Substitutions in a nanobody against a Thalassobacter YbjN domain-containing protein

Target sequence: MRRTLLLLSFFLFSATVAQAQSVDPARPFSVIKALQEMGYRAQLEVDSVGDPRIESQLEGVDYYIWFYGCTDNADCTSWKLSVGFDLNNGLTLQKANEWNSAKLMGSVYLDDESDPYLEHYIIAKGGVSGVLFEEMISRWSYAVSSFKDHINW

Starting nanobody: QVQLVETGGGLVQTGGSLRLSCKASGRGIRLYAMGWFRQAPGKERDFVAKITKKGDSTTYADSVKGRFTISRDNASNMVYLLMNNLKPEDTAVYYCAAVRRFGFSYDPKLIEEYWGQGTQVTVSS

The site on this YbjN domain-containing protein spans strands and adjoining loops. It includes aromatic target residues (Tyr64, Trp66, Tyr68, Tyr109, Tyr117) and many acidic ones (Asp47, Asp51, Asp86, Asp111, Asp112, Glu113, Asp115). All structures and binding outcomes here are computed, not measured.

Numbering is sequential along each chain rather than by an antibody scheme. Substitutions are always in the binder, and each mutant is compared with the parent, the best design so far.

1. Asp107→Arg with Lys109→Arg versus the parent: a large predicted advantage to the parent. In CDR3, Asp107 hydrogen-bonds to target Tyr68, while Lys109 lies against target Trp66 and Tyr68 and forms salt bridges with target Asp47 and Asp51. The mutant cannot be placed reliably. Keeping a positive charge at 109 is not enough here, although either substitution could be responsible.

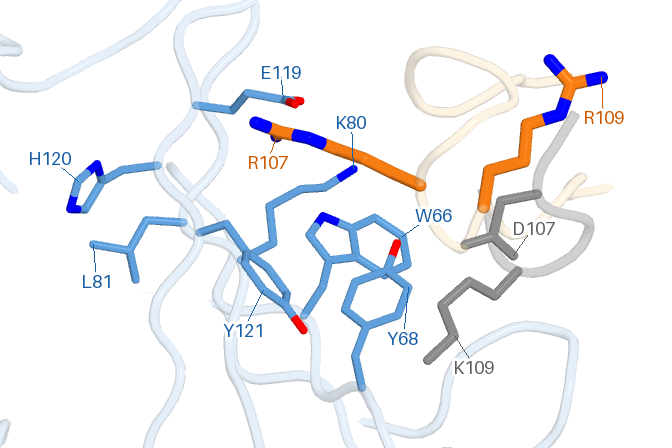
Asp107→Arg and Lys109→Arg overlaid on the parent's pose, with old side chains gray, new ones orange, and target residues, including Trp66, Tyr68 and Lys80, blue. In every panel, a dashed line is a polar contact in that particular model; some don't hold up in repeat predictions, and the text doesn't count them.

2. With Phe102→Asp, the binder is expected to bind far less tightly. The parent's CDR3 ring rests on target Tyr64 and Trp66, and the mutant has no dependable pose. A small carboxylate probably cannot cover this aromatic surface and is costly to bury.

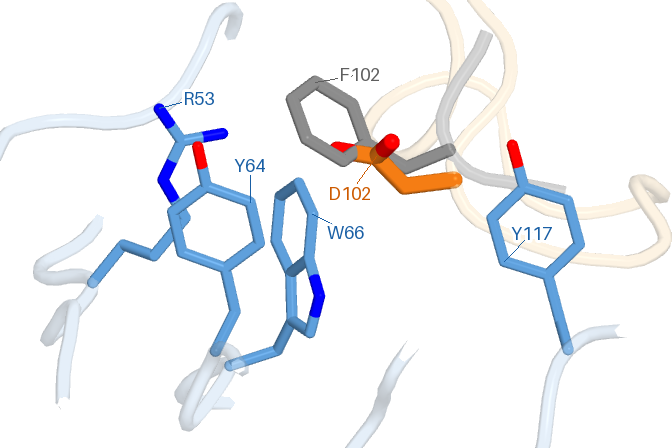
Phe102→Asp beside target Arg53, Tyr64, Trp66 and Tyr117.

3. Once Phe102→Tyr and Glu112→Tyr are introduced, the nanobody is predicted to become a much weaker binder. Position 102 keeps a ring, but 112 loses the charge that pairs with target Arg53. That loss is a plausible cause, though the pose is uncertain and the substitutions are not separated.

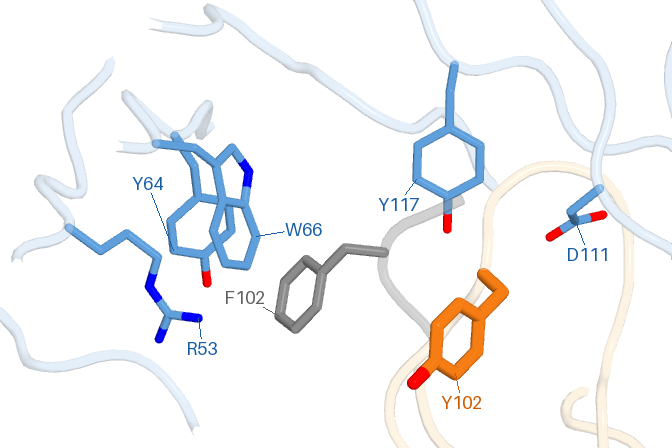
Phe102→Tyr overlaid on the parent's pose, near target Arg53, Tyr64 and Trp66.

4. Given Phe102→Met and Phe104→Tyr, the model expects greatly diminished binding. Methionine is hydrophobic but lacks the flat face that Phe102 presents to target Tyr64 and Trp66. Binder Phe104 only grazes target Leu110, Asp111 and Asp112. Losing the ring at 102 may matter more, but no reliable pose confirms this.

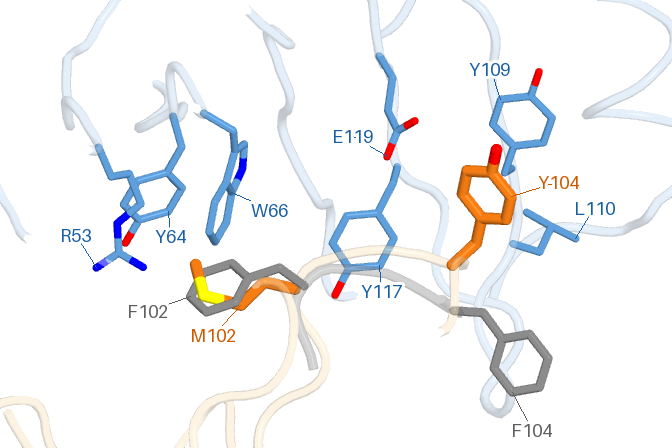
Phe102→Met and Phe104→Tyr with target Tyr64, Trp66, Tyr109 and Leu110.

5. Against the target, the form with Phe102→Tyr and Gly103→Gln is predicted to perform worse than the parent. Binder Gly103 hardly contacts target Tyr117, and a side chain there could crowd the interface or restrict the loop. The mutant's placement is uncertain, leaving the cause open.

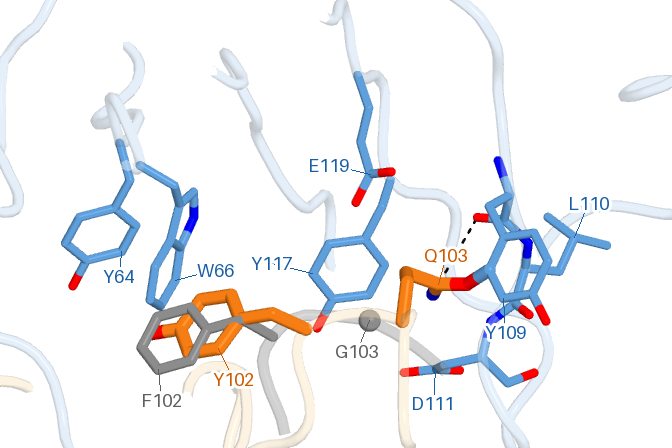
Phe102→Tyr and Gly103→Gln with target Tyr64, Trp66, Tyr109 and Tyr117.

6. Lys53→Arg with Arg101→Ile versus the parent: predicted advantage to the mutant. In CDR2, Lys53 pairs with target Asp115, whereas arginine also reaches target Asp111 and Glu113. Its broad guanidinium group seems well suited to clustered carboxylates. Binder Arg30 and Leu31 now engage target Asp86. Position 101 loses its backbone hydrogen bond to target Tyr117, and some CDR3 contacts with target Ser48 and Trp66 lapse. Neither substitution is tested alone, and both are carried forward.

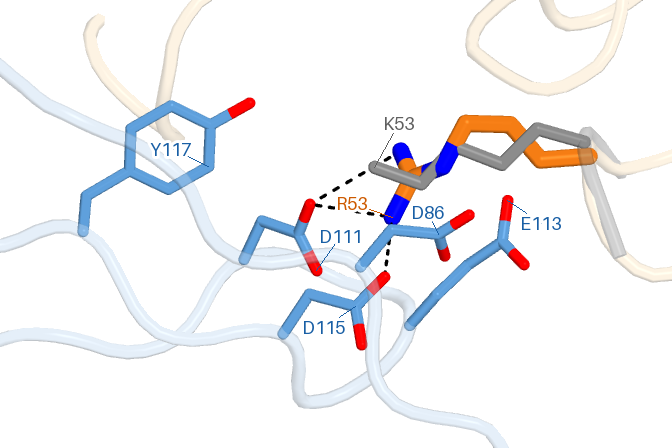
Lys53→Arg among target Asp86, Asp111, Glu113 and Asp115.

7. With Phe104→Asn, the binder is expected to bind more tightly. In the current parent, Phe104 leans on target Tyr109, and the smaller amide hydrogen-bonds to it instead. Binder Pro108 and Lys109 regain backbone hydrogen bonds to target Ser48, and the lysine again meets target Trp66, suggesting that CDR3 seats better. This mutant becomes the parent.

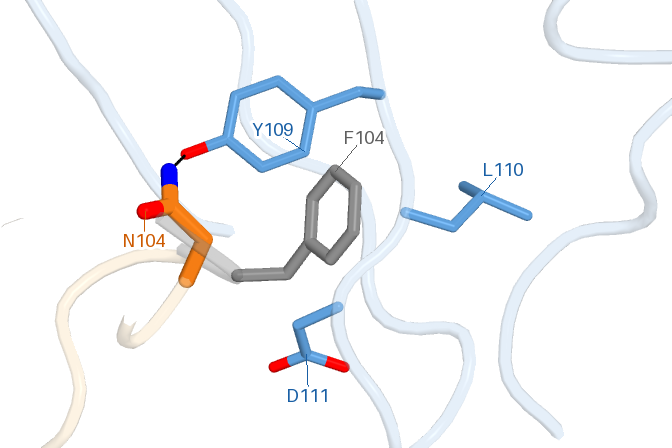
Phe104→Asn beside target Tyr109, Leu110 and Asp111.

8. Once Asn104→Asp is introduced, the nanobody becomes a weaker binder in the prediction. Position 104 now bonds to target Tyr109 through its backbone, and binder Lys109 loses its packing against target Trp66. The side chains are similar in size, so the likely cost is the lost amide donor or a negative charge near target Asp111. Asn104 stays.

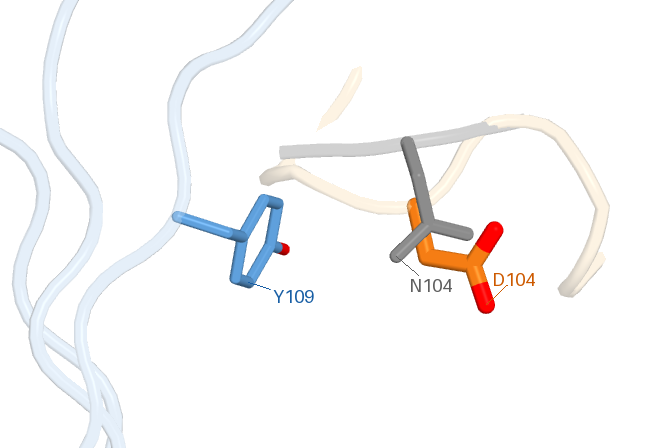
Asn104→Asp beside target Tyr109.

9. Given Lys109→Phe, the model expects sharply diminished binding, and no trustworthy pose emerges. A ring might suit target Trp66 and Tyr68, but it cannot replace lysine's salt bridges to target Asp47 and Asp51 or its hydrogen bond to the backbone of target Phe67. This position appears to need both a slender chain and a charged tip.

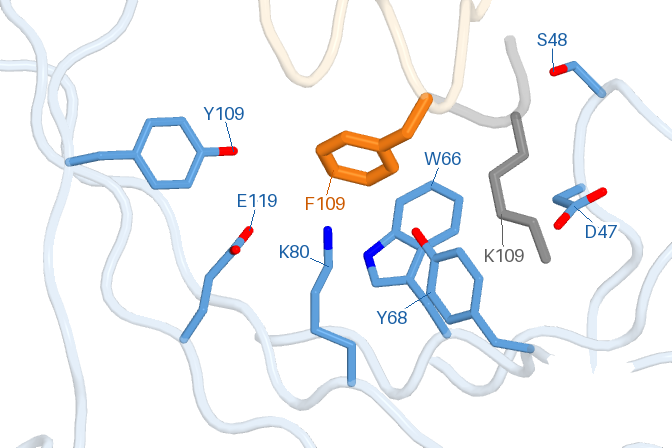
Lys109→Phe overlaid on the parent's pose, near target Asp47, Ser48, Trp66 and Tyr68.

10. The form with Phe102→Trp and Leu110→Phe is predicted to perform far worse than the parent. Both positions keep their partners and add more: Trp102 reaches target Ser82, Val83 and Tyr117, and Phe110 reaches target Tyr68 and Lys80. However, binder Asn104 shifts from target Tyr109 to target Asp111 and Asp112, and binder Asp107 loses its hydrogen bond to target Tyr68. The added bulk may displace polar contacts worth more than the new packing.

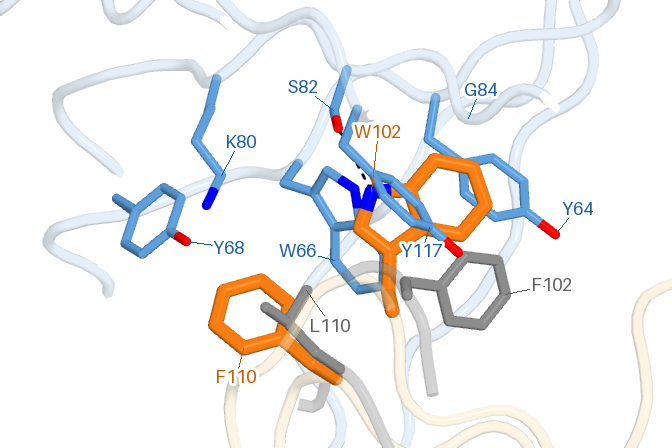
Phe102→Trp and Leu110→Phe with target Tyr64, Trp66, Tyr68, Lys80 and Ser82.

11. Arg30→Trp with Pro108→Leu versus the parent: predicted advantage to the parent. Trp30 finds no stable partner, and target Asp86 loses its salt bridge to position 30 and its packing with binder Leu31. Leu108 keeps the backbone hydrogen bond to target Ser48. The contacts point to the CDR1 change, although losing proline's rigidity may contribute.

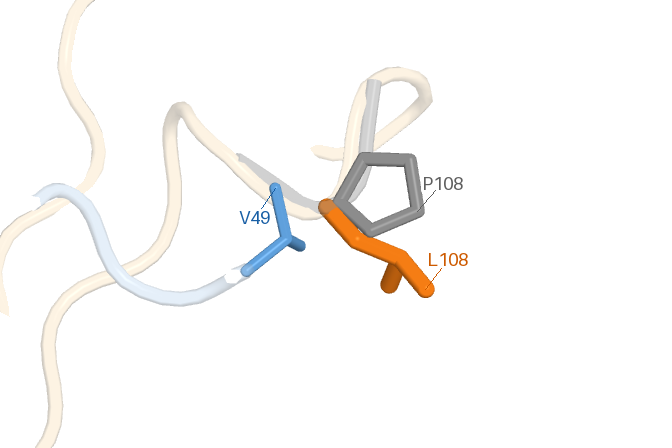
Pro108→Leu beside target Val49.

12. With Gly103→Asp, the binder is expected to bind less tightly. Where glycine only skims the surface, aspartate pairs with target Lys80 and presses against target Tyr109. Yet binder Asn104, Asp107 and Pro108 lose their hydrogen bonds to target Tyr109, Tyr68 and Ser48, respectively. The new salt bridge and some new backbone bonds apparently fail to repay this rearrangement.

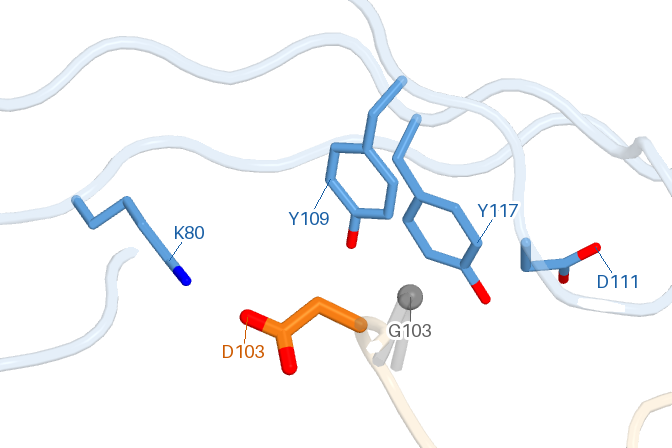
Gly103→Asp with target Lys80, Tyr109, Asp111 and Tyr117.

13. Once Asp107→Trp is introduced, the nanobody is modelled as a far weaker binder. Aspartate sits against target Tyr68 and hydrogen-bonds to it, whereas tryptophan makes no lasting contact. Binder Asn104 also loses its bond to target Tyr109. A short acceptor seems to serve this tyrosine better than a large ring does.

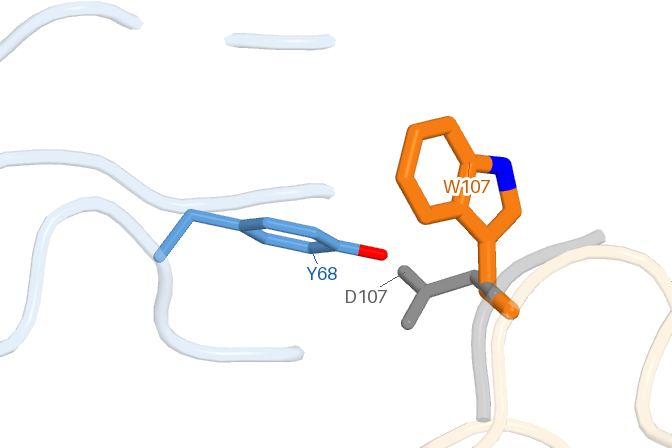
Asp107→Trp beside target Tyr68.

14. Given Arg53→Tyr and Glu112→Met, the model expects much poorer binding. Tyr53 still touches target Glu113 and hydrogen-bonds to target Asp111 and Asp115, but the salt bridges are gone. Met112 merely brushes the target's own Arg53, with which glutamate pairs. Lost charge pairing is the likely cause, with each substitution's share unknown.

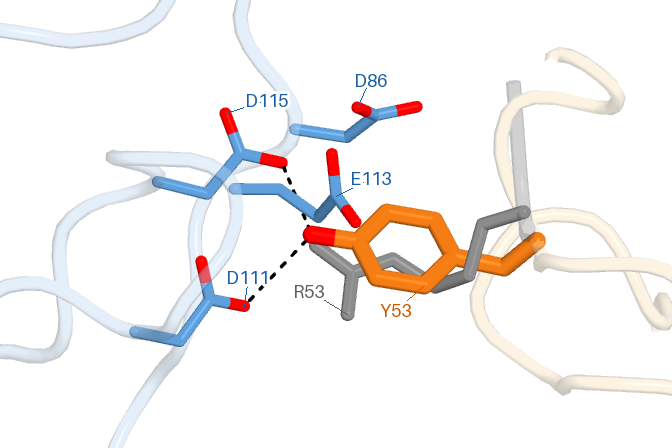
Arg53→Tyr among target Asp86, Asp111, Glu113 and Asp115.

15. Against the target, the form with Asp56→Ser and Phe102→Tyr is predicted to perform better than the parent. Serine removes a negative charge close to target Glu113, while Tyr102 keeps the packing against target Tyr64 and Trp66. Binder Arg53 gains a salt bridge to target Asp112, and binder Arg27 loses its pairing with target Glu55. Reduced repulsion is a plausible explanation, but neither substitution is isolated. Tyrosine is evidently tolerated here, suggesting that its companion substitutions hurt mutants 3 and 5, although their parent differs. Both changes are kept.

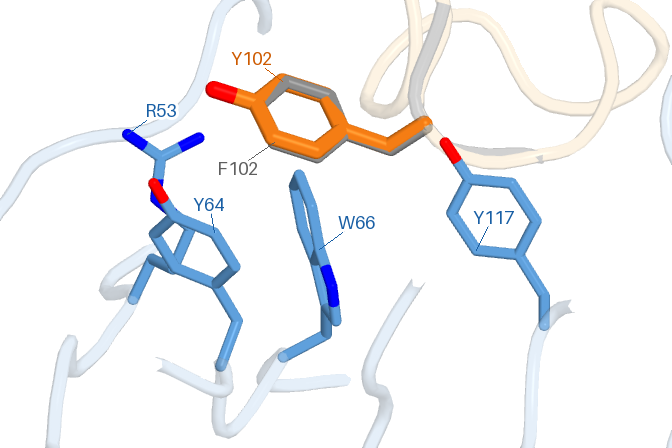
Phe102→Tyr with target Arg53, Tyr64, Trp66 and Tyr117.

Mutant 15 is the best design overall and is predicted to bind far better than the start, with a confidently modelled interface. It carries Lys53→Arg, Asp56→Ser, Arg101→Ile, Phe102→Tyr and Phe104→Asn.

Final nanobody: QVQLVETGGGLVQTGGSLRLSCKASGRGIRLYAMGWFRQAPGKERDFVAKITRKGSSTTYADSVKGRFTISRDNASNMVYLLMNNLKPEDTAVYYCAAVRIYGNSYDPKLIEEYWGQGTQVTVSS

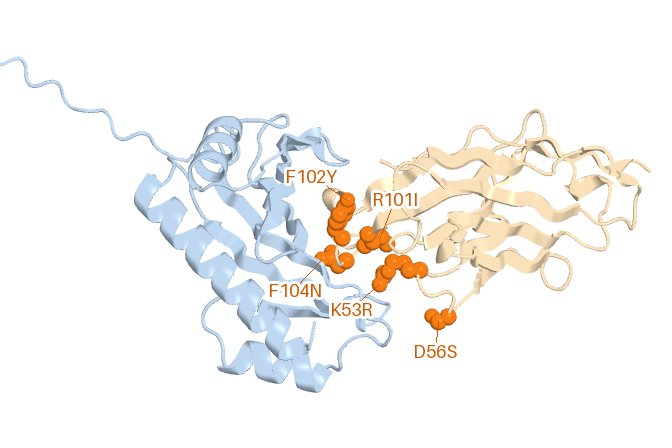
The final complex, with the target pale blue, the binder pale orange, and side chains that differ from the start as orange spheres.

The predictions favor a binder that meets this target's acidic patches with positive charge from Arg30, Arg53, Lys54 and Lys109, probably helped by a neutral residue at 56. Binder Glu112 supplies the opposite charge for target Arg53. On the target's aromatic surface, they favor binder phenylalanine or tyrosine at 102 and leucine at 110 for packing, with short hydrogen-bonding side chains, Asn104 and Asp107, and glycine retained at 103. They disfavor acids at binder positions 102 to 104, neutral replacements for the paired charges, and extra bulk that adds contacts at the expense of the existing CDR3 hydrogen bonds.